Q: How can a nanobody hold a largely helical surface where greasy side chains lie among charged ones and backbone groups need hydrogen-bond partners? The target is a bacterial ABM domain-containing protein.

Target: MIARMWRGIATQERANEYVKHLQHSVFPELRQIDGFKGVYLLRRNSSEDIEFLVLTLWESMDAIRKFAGENPEVAVVAPTARALFREYDAEVKHFEIVLNL

Starting nanobody: QVQLQESGGGLVQAGGSLRLSCAAAGRILSTYNMGWFRQAPGKEREFVGTMLRSTGSTYYADSVKGRFIISRDNAKNTVYLQMNSLKPEDTAVYYCAAYKDLSPGVDYKIYWGQGTQVTVSS

Predicted structure:
């Protein structure tokens, strides 16, 4: 099983809009993809910014490629996400899950 | 297929207004986020603004904030770009765009309309 990890920094003003966007537009579509296993949306507050860490769980890298294409490590950020984030990772990291309790 | 058709472009004097329309047949408005881009001669296509499908919230490039307004009419399957206080630097071909935002780092396919010319004379 593979964890796919991406990080972005939103302003306080836009953080709730990002959560709503994921909940209403993104997660329902992710659930329809063969090999998708789950998602955790993590948030860390600071005085000026909110850091989001989006952790998706997948059966395999092949399942991820059906979703992200041939270059899954390149973060492709749509206009709506660009509008919500002050900054975000240009690359996406993938991890083999070796233990799950 | 996603098919988008822009209309409403033309020649307008500086300080004037135009409203662009994007006809988006079928279930496009219920399926995709909608956006507007523009391309001036010799320049790269640039983001103008977008509307989130889920909330209807709008976001704009700094160069057009306060002057441009995106709206939609679900009954007519149409998205609009109201352009006010137009400047010569707004001269460009304007493109309607439909896209799914599965970010972070997921769906990146953008469907483009054919474009409509807007010319702002000084």
């Amino acid at each position: 099983m593979i964890a796919r990890m991406w990080r972005g920094i939103a302003t306080q003003e836009r953080a709730n809009e990002y959560v709503k966007h994921l909940q209403h537009s993104v997660f329902p579509e992710l659930r329809q993809i063969d090999g998708f296993k789950g998602v955790y949306l993590l948030r860390r507050n600071s005085s000026e910014d909110i850091e989001f860490l989006v952790l998706t769980l997948w059966e395999s890298m092949d399942a991820i490629r059906k979703f992200a294409g041939e270059n899954p490590e390149v973060a492709v950020v749509a206009p709506t996400a660009r509008a919500l984030f002050r900054e975000y990772d240009a690359e996406v990291k993938h991890f083999e899950i070796v233990l799950n309790l | 297929q996603v098919q988008l058709q822009e209309s409403g472009g033309g020649l307008v004097q500086a300080g004037g207004s135009l409203r662009l329309s994007c006809a988006a047949a079928g279930r496009i408005l219920s399926t995709y986020n909608m956006g507007w881009f523009r391309q001036a001669p010799g320049k790269e296509r640039e983001f103008v603004g977008t509307m989130l499908r889920s909330t209807g919230s709008t976001y704009y490039a700094d160069s057009v904030k306060g002057r441009f307004i995106i709206s939609r009419d679900n009954a007519k399957n149409t998205v609009y770009l109201q352009m006010n206080s137009l400047k010569p630097e707004d001269t460009a071909v304007y493109y309607c765009a439909a896209y799914k935002d599965l970010s972070p780092g997921v769906d990146y396919k953008i469907y483009w309309g054919q474009g409509t010319q807007v010319t702002v004379s000084s």

A: It has to cover the nonpolar patches without stranding polar groups away from water. Every structure and binding effect discussed here is computed, not measured. Edits are always in the binder, and numbering runs sequentially along each chain, following no antibody scheme.

Q: What does Tyr59Ile/Asp101Gly do? Tyr59, in CDR2, touches target Arg14, Ala83 and Leu84; Asp101, in CDR3, hydrogen-bonds to target His21, Thr80 and the Ala81 backbone.

A: This mutant is expected to reduce affinity, so the starting design remains the reference, the best so far. No reliable complex emerges. Losing the ring, the hydrogen bonds or both could be responsible.

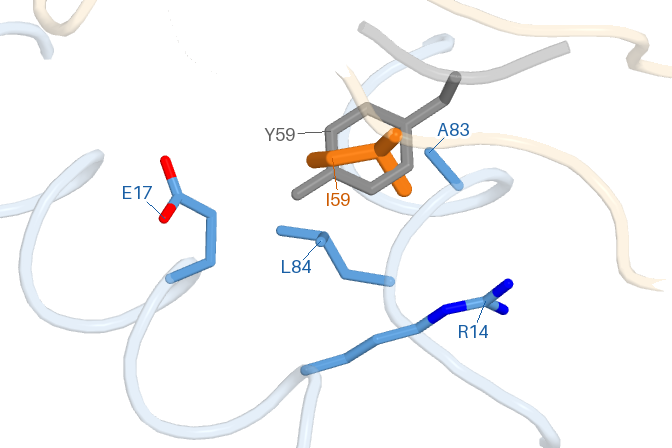
Tyr59Ile, with the old side chain gray, the new one orange, and target Arg14, Glu17, Ala83 and Leu84 blue. The close-ups each come from a single predicted structure, whose polar contacts are dashed; the text follows the consensus of the predictions, so the two can differ.

Q: And Asp101Glu/Leu102Arg? Next to that hydrogen-bonding aspartate, Leu102 rests against target Val26, Glu29 and Phe67.

A: The pair is expected to enhance affinity and becomes the reference. Glu101 keeps the bonds to target His21 and Thr80 and reaches Val26, while Arg102 bonds to the target's Phe67 backbone. Longer polar side chains may span these gaps better, though the credit is shared.

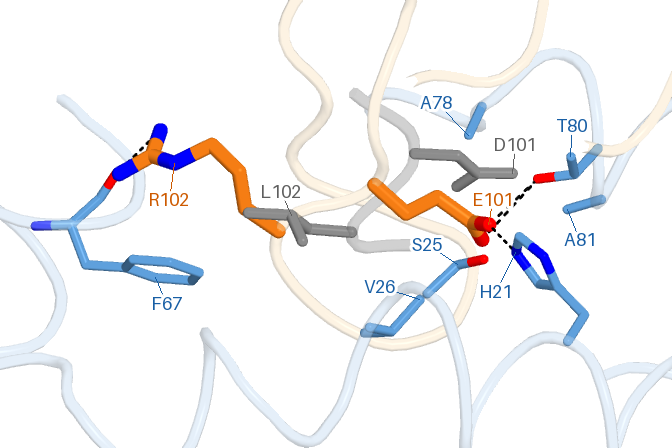
Asp101Glu/Leu102Arg beside target His21, Val26, Phe67 and Thr80.

Q: What about Glu101Asn/Asp107Phe? Glu101 holds target His21 and Thr80; Asp107 forms a salt bridge with target Arg4, touches Phe67 and pairs backbones with Val76.

A: It is expected to reduce affinity greatly, and the binder cannot be placed with confidence. Shorter, neutral asparagine may fail to replace glutamate, or the new ring may not fit.

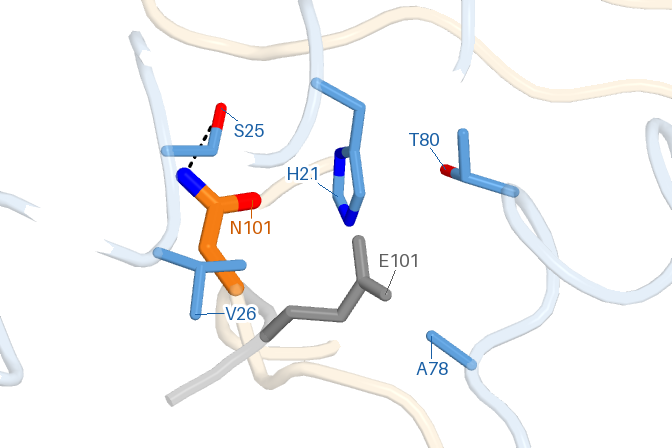
Glu101Asn near target His21, Val26 and Thr80.

Q: How does Tyr59Met/Glu101Gln fare? Tyr59 now also hydrogen-bonds to target Glu17, and Glu101 has the same partners.

A: This too is expected to reduce affinity sharply, with no dependable structure. Glutamine has glutamate's length without its charge, suggesting that charge matters, although the methionine clouds that inference.

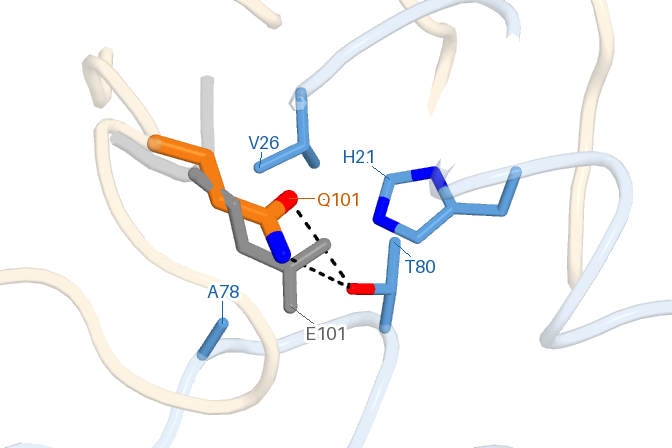
Glu101Gln with target His21, Val26, Ala78 and Thr80.

Q: And Thr55Val/Ser103Lys? Thr55 hydrogen-bonds to target Glu17, and Ser103 touches target Phe67.

A: Together they are expected to reduce affinity greatly, leaving the binding geometry uncertain. Valine lacks threonine's hydroxyl, and lysine may bring bulk and charge into a tight space.

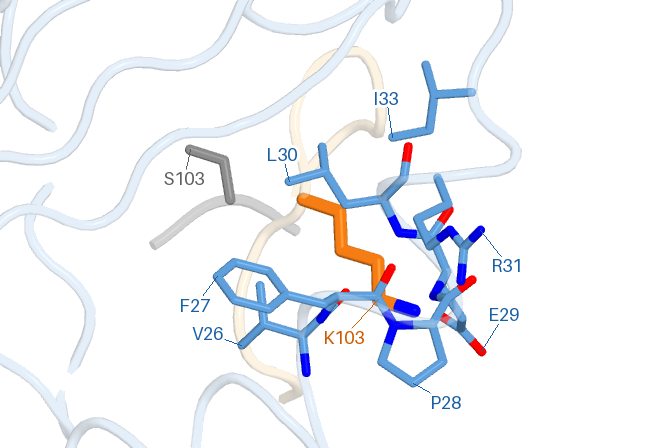
Ser103Lys laid onto the earlier design's pose, near target Val26, Glu29 and Leu30.

Q: What does Tyr59Trp do, given tyrosine's contacts with target Arg14, Glu17, Ala83 and Leu84?

A: Affinity is expected to stay about the same, so the reference stands. Tryptophan keeps the bond to target Glu17 and the Leu84 contact, exchanging Arg14 and Ala83 for Thr80, apparently an even trade.

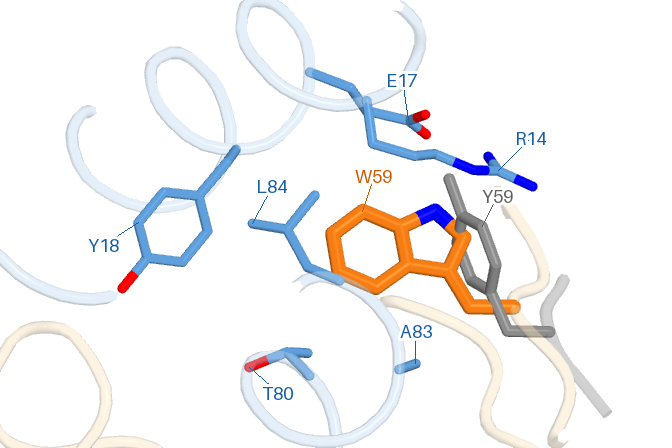
Tyr59Trp among target Arg14, Glu17, Thr80 and Leu84.

Q: And Asp107Ile, replacing the aspartate that meets target Arg4, Phe67 and Val76?

A: This edit is expected to enhance affinity greatly and joins the reference. Ile107 gives up the salt bridge, keeps the backbone bond and lies against target Val76 and Ala78. That nonpolar patch probably suits a branched hydrocarbon better than a carboxylate. Elsewhere, binder Arg53 gains a salt bridge to target Glu29.

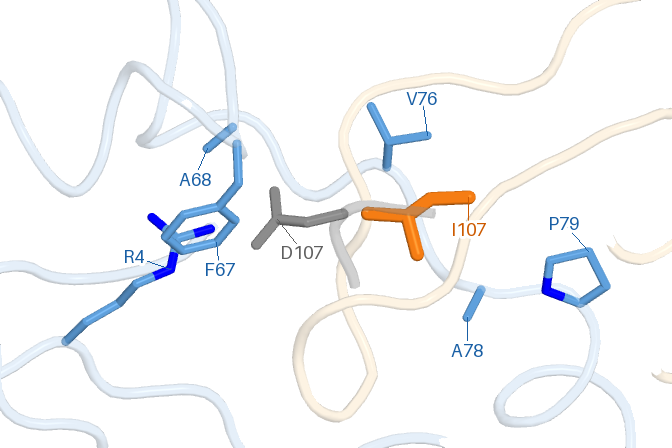
Asp107Ile with target Arg4, Phe67, Val76 and Ala78.

Q: What about Leu52Phe/Gly105Arg? Leu52 touches target His21, while the Gly105 backbone bonds to target Tyr18 and Ala78.

A: The mutant is expected to reduce affinity severely, and its placement is unresolved. Both edits add bulk, so crowding at either site is plausible.

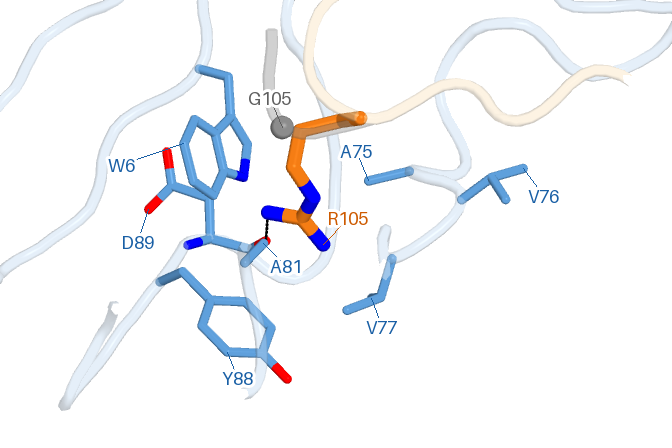
Gly105Arg near target Trp6, Val77 and Ala81.

Q: And Tyr59Leu/Ile107Leu? Tyr59 now covers target Thr80, Ala83 and Leu84; Ile107 covers target Val76 and Ala78.

A: These edits are expected to reduce affinity greatly. Leu59 loses target Thr80, and Leu107 keeps its backbone bond but shifts its packing to target Phe67. Shape seems to matter beyond greasiness, though neither edit is isolated.

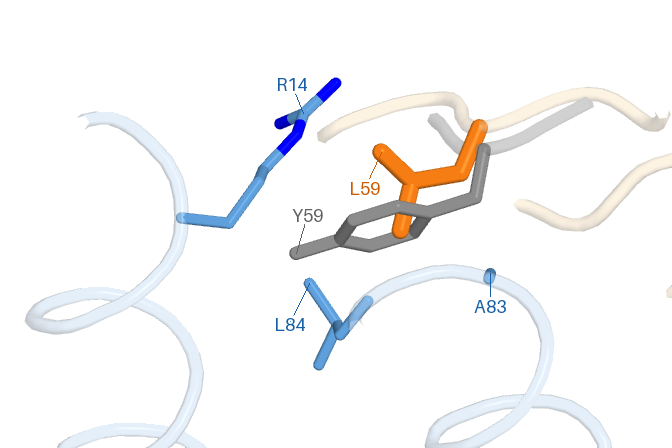
Tyr59Leu, with the old binder laid onto the new pose, beside target Arg14, Ala83 and Leu84.

Q: How does Tyr59Trp/Tyr108Arg compare? Tyr59 has those same contacts, and Tyr108 lies along target Phe67, Ala68 and Gly69.

A: It is expected to enhance affinity, and both edits carry forward. Trp59 adds contact with target His21 and a bond to Glu17; Arg108 bonds to the target's Lys66 backbone. Since tryptophan alone is neutral in an earlier reference, the gain may come from arginine or depend on the combination.

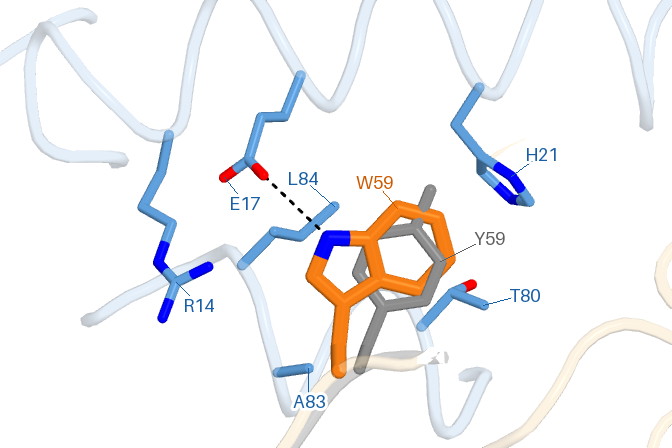
Tyr59Trp against target Glu17, His21, Thr80 and Leu84.

Q: And Arg102Val/Ser103Glu? Arg102 now touches target Ile33, while Ser103 only grazes target Val26, Leu30 and Phe67.

A: Expected affinity is essentially unchanged, and the reference stays. Val102 touches target Glu29 and Ile33; Glu103 meets target Phe67 and forms a salt bridge with Arg4. The cost of shedding water may offset that attraction.

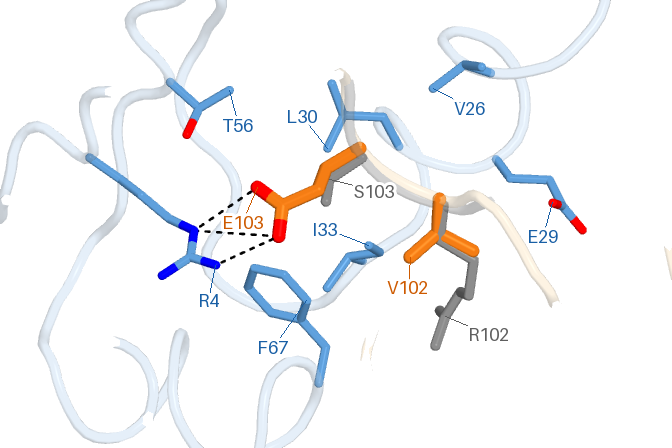
Arg102Val/Ser103Glu with target Arg4, Glu29, Ile33 and Phe67.

Q: What does Tyr99Trp do where tyrosine leans on target Pro79?

A: It is expected to reduce affinity. Tryptophan still meets that proline, but binder Phe47 loses target Arg82 and binder Thr50 loses target Pro79. The larger ring may nudge the neighbouring surfaces apart.

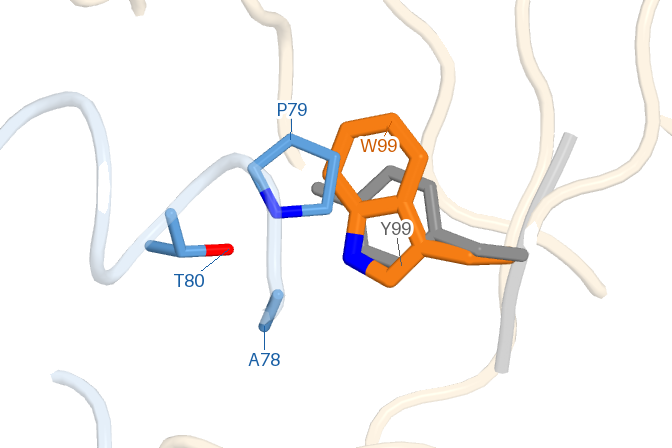
Tyr99Trp beside target Ala78, Pro79 and Thr80.

Q: And Arg102Gln/Arg108Asn, replacing the arginines at target Ile33 and the Lys66 backbone?

A: The pair is expected to reduce affinity. Gln102 makes only glancing contact, and Asn108 touches target Ala68 without the backbone bond. Because position 102 tolerates valine in another mutant, that lost bond is the likelier cause.

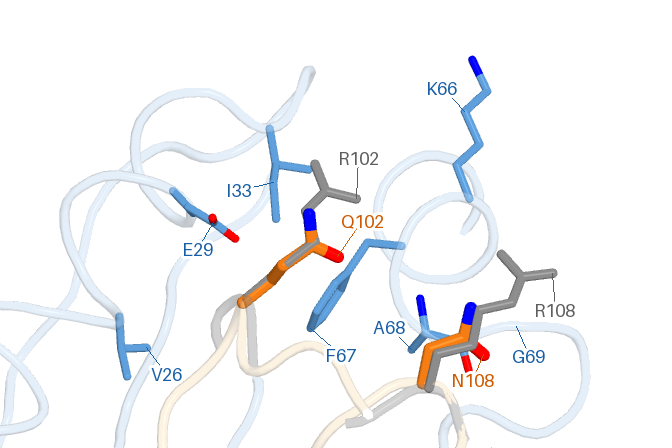
Arg102Gln/Arg108Asn near target Ile33, Lys66 and Ala68.

Q: What about Ile28Thr, at a CDR1 residue with no lasting target contact?

A: Expected affinity hardly moves, and the edit is not kept. Threonine also stays clear of the target, which probably explains the indifference.

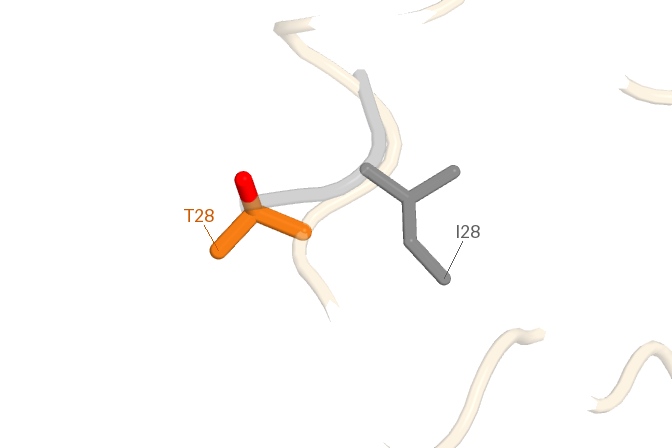
Ile28Thr, with no target residue close enough to draw.

Q: And Ile107Asp, where isoleucine sits on target Val76 and Ala78?

A: The reversal is expected to reduce affinity greatly. Aspartate retains the backbone bond and touches target Ala78, but no longer packs against Val76. This supports the idea that nonpolar coverage is what isoleucine contributes.

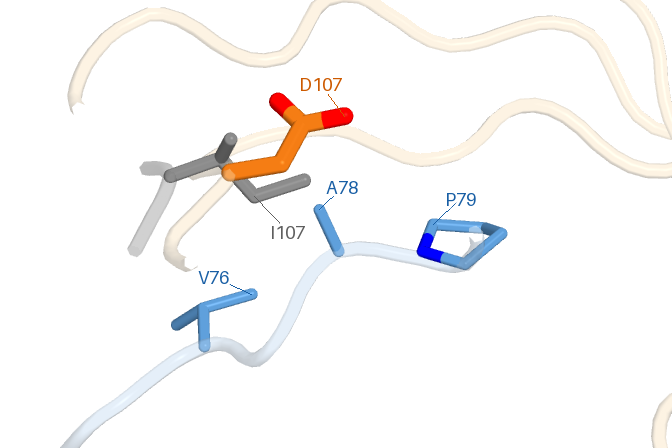
Ile107Asp with target Val76, Ala78 and Pro79.

Q: How does Gly105Trp fare, given glycine's backbone bonds to target Tyr18 and Ala78?

A: It is expected to reduce affinity. Both bonds survive, and the ring reaches target Trp6, Tyr18, Leu41, Phe52 and Phe85, among others. However, binder Pro104 loses target Val26 and Leu30. Filling that pocket may distort the loop at a cost the added contacts cannot repay.

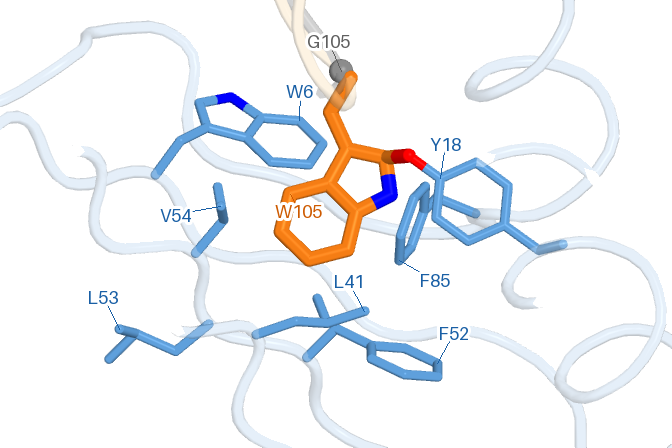
Gly105Trp among target Trp6, Tyr18, Phe52 and Phe85.

Q: And Trp59Tyr/Glu101Asp? Both existing residues touch target His21 and Thr80, and Trp59 bonds to target Glu17.

A: This mutant is expected to reduce affinity. Tyr59 keeps only target Ala83 and Leu84. Asp101 still bonds to target His21 and Thr80, but its packing shrinks to Val26. The smaller pair probably fills this region less well.

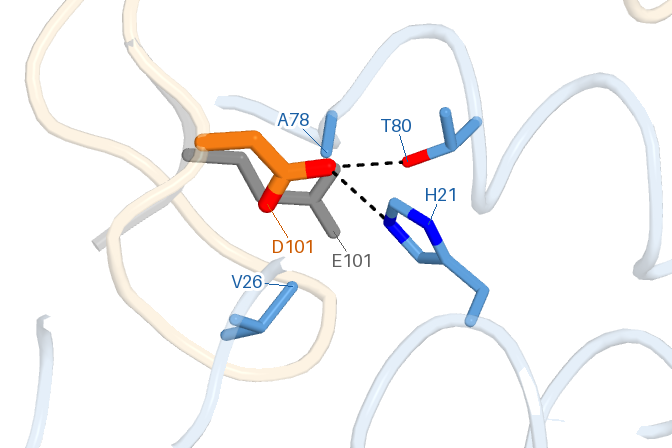
Glu101Asp beside target His21, Val26, Ala78 and Thr80.

Q: What about Thr50His, where threonine contacts target Pro79 and Thr80?

A: It is expected to reduce affinity greatly, with no trustworthy arrangement to inspect. An imidazole ring may simply be too large there.

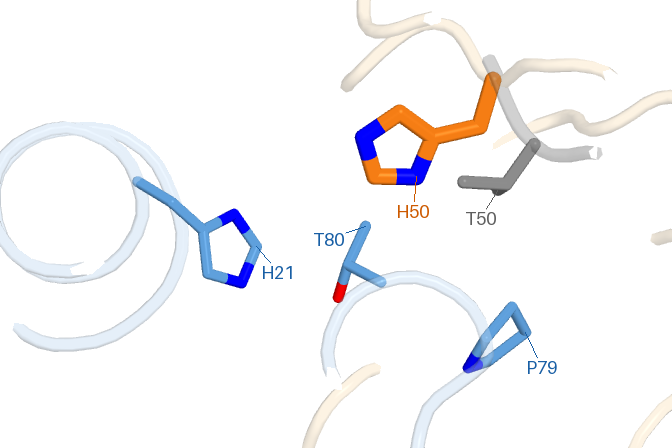
Thr50His near target His21, Pro79 and Thr80.

Q: Which design comes out best overall?

A: The one carrying Tyr59Trp/Asp101Glu/Leu102Arg/Asp107Ile/Tyr108Arg. Its interface is confidently modelled, and these edits together are expected to enhance affinity greatly over the start.

Its sequence: QVQLQESGGGLVQAGGSLRLSCAAAGRILSTYNMGWFRQAPGKEREFVGTMLRSTGSTWYADSVKGRFIISRDNAKNTVYLQMNSLKPEDTAVYYCAAYKERSPGVIRKIYWGQGTQVTVSS

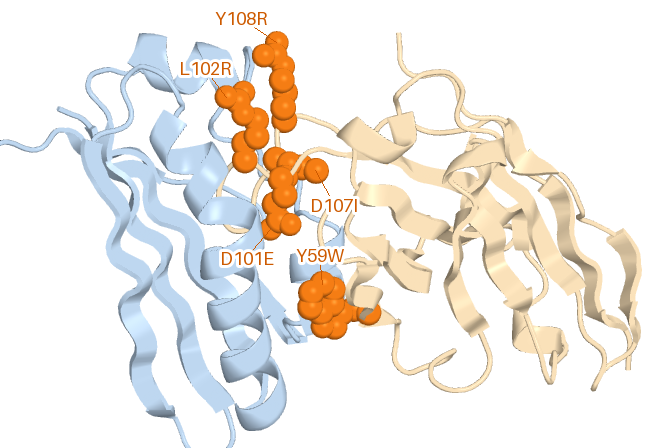
The whole final complex, with the target pale blue, the binder pale orange and side chains that differ from the start as orange spheres.

Q: So what does this target want from a binder?

A: Most clearly, the predictions favor isoleucine at binder position 107, covering target Val76 and Ala78 beside a backbone hydrogen bond. They also favor a carboxylate at 101, probably glutamate, facing target His21 and Thr80, although every neutral replacement comes with another edit. An aromatic at 59 suits target Ala83 and Leu84, and arginine at 108 appears useful for reaching the target's Lys66 backbone. Binder Phe37, Phe47, Thr50 and Tyr99 surround target Pro79, while binder Pro104 and Val106 supply further nonpolar contact.

The predictions discourage extra bulk at binder positions 50, 99 and 105, aspartate at 107, and mutants lacking the charge at 101 or the ring at 59. They favor side chains that fit while leaving their neighbours' contacts intact; a new salt bridge or a larger ring is not enough by itself.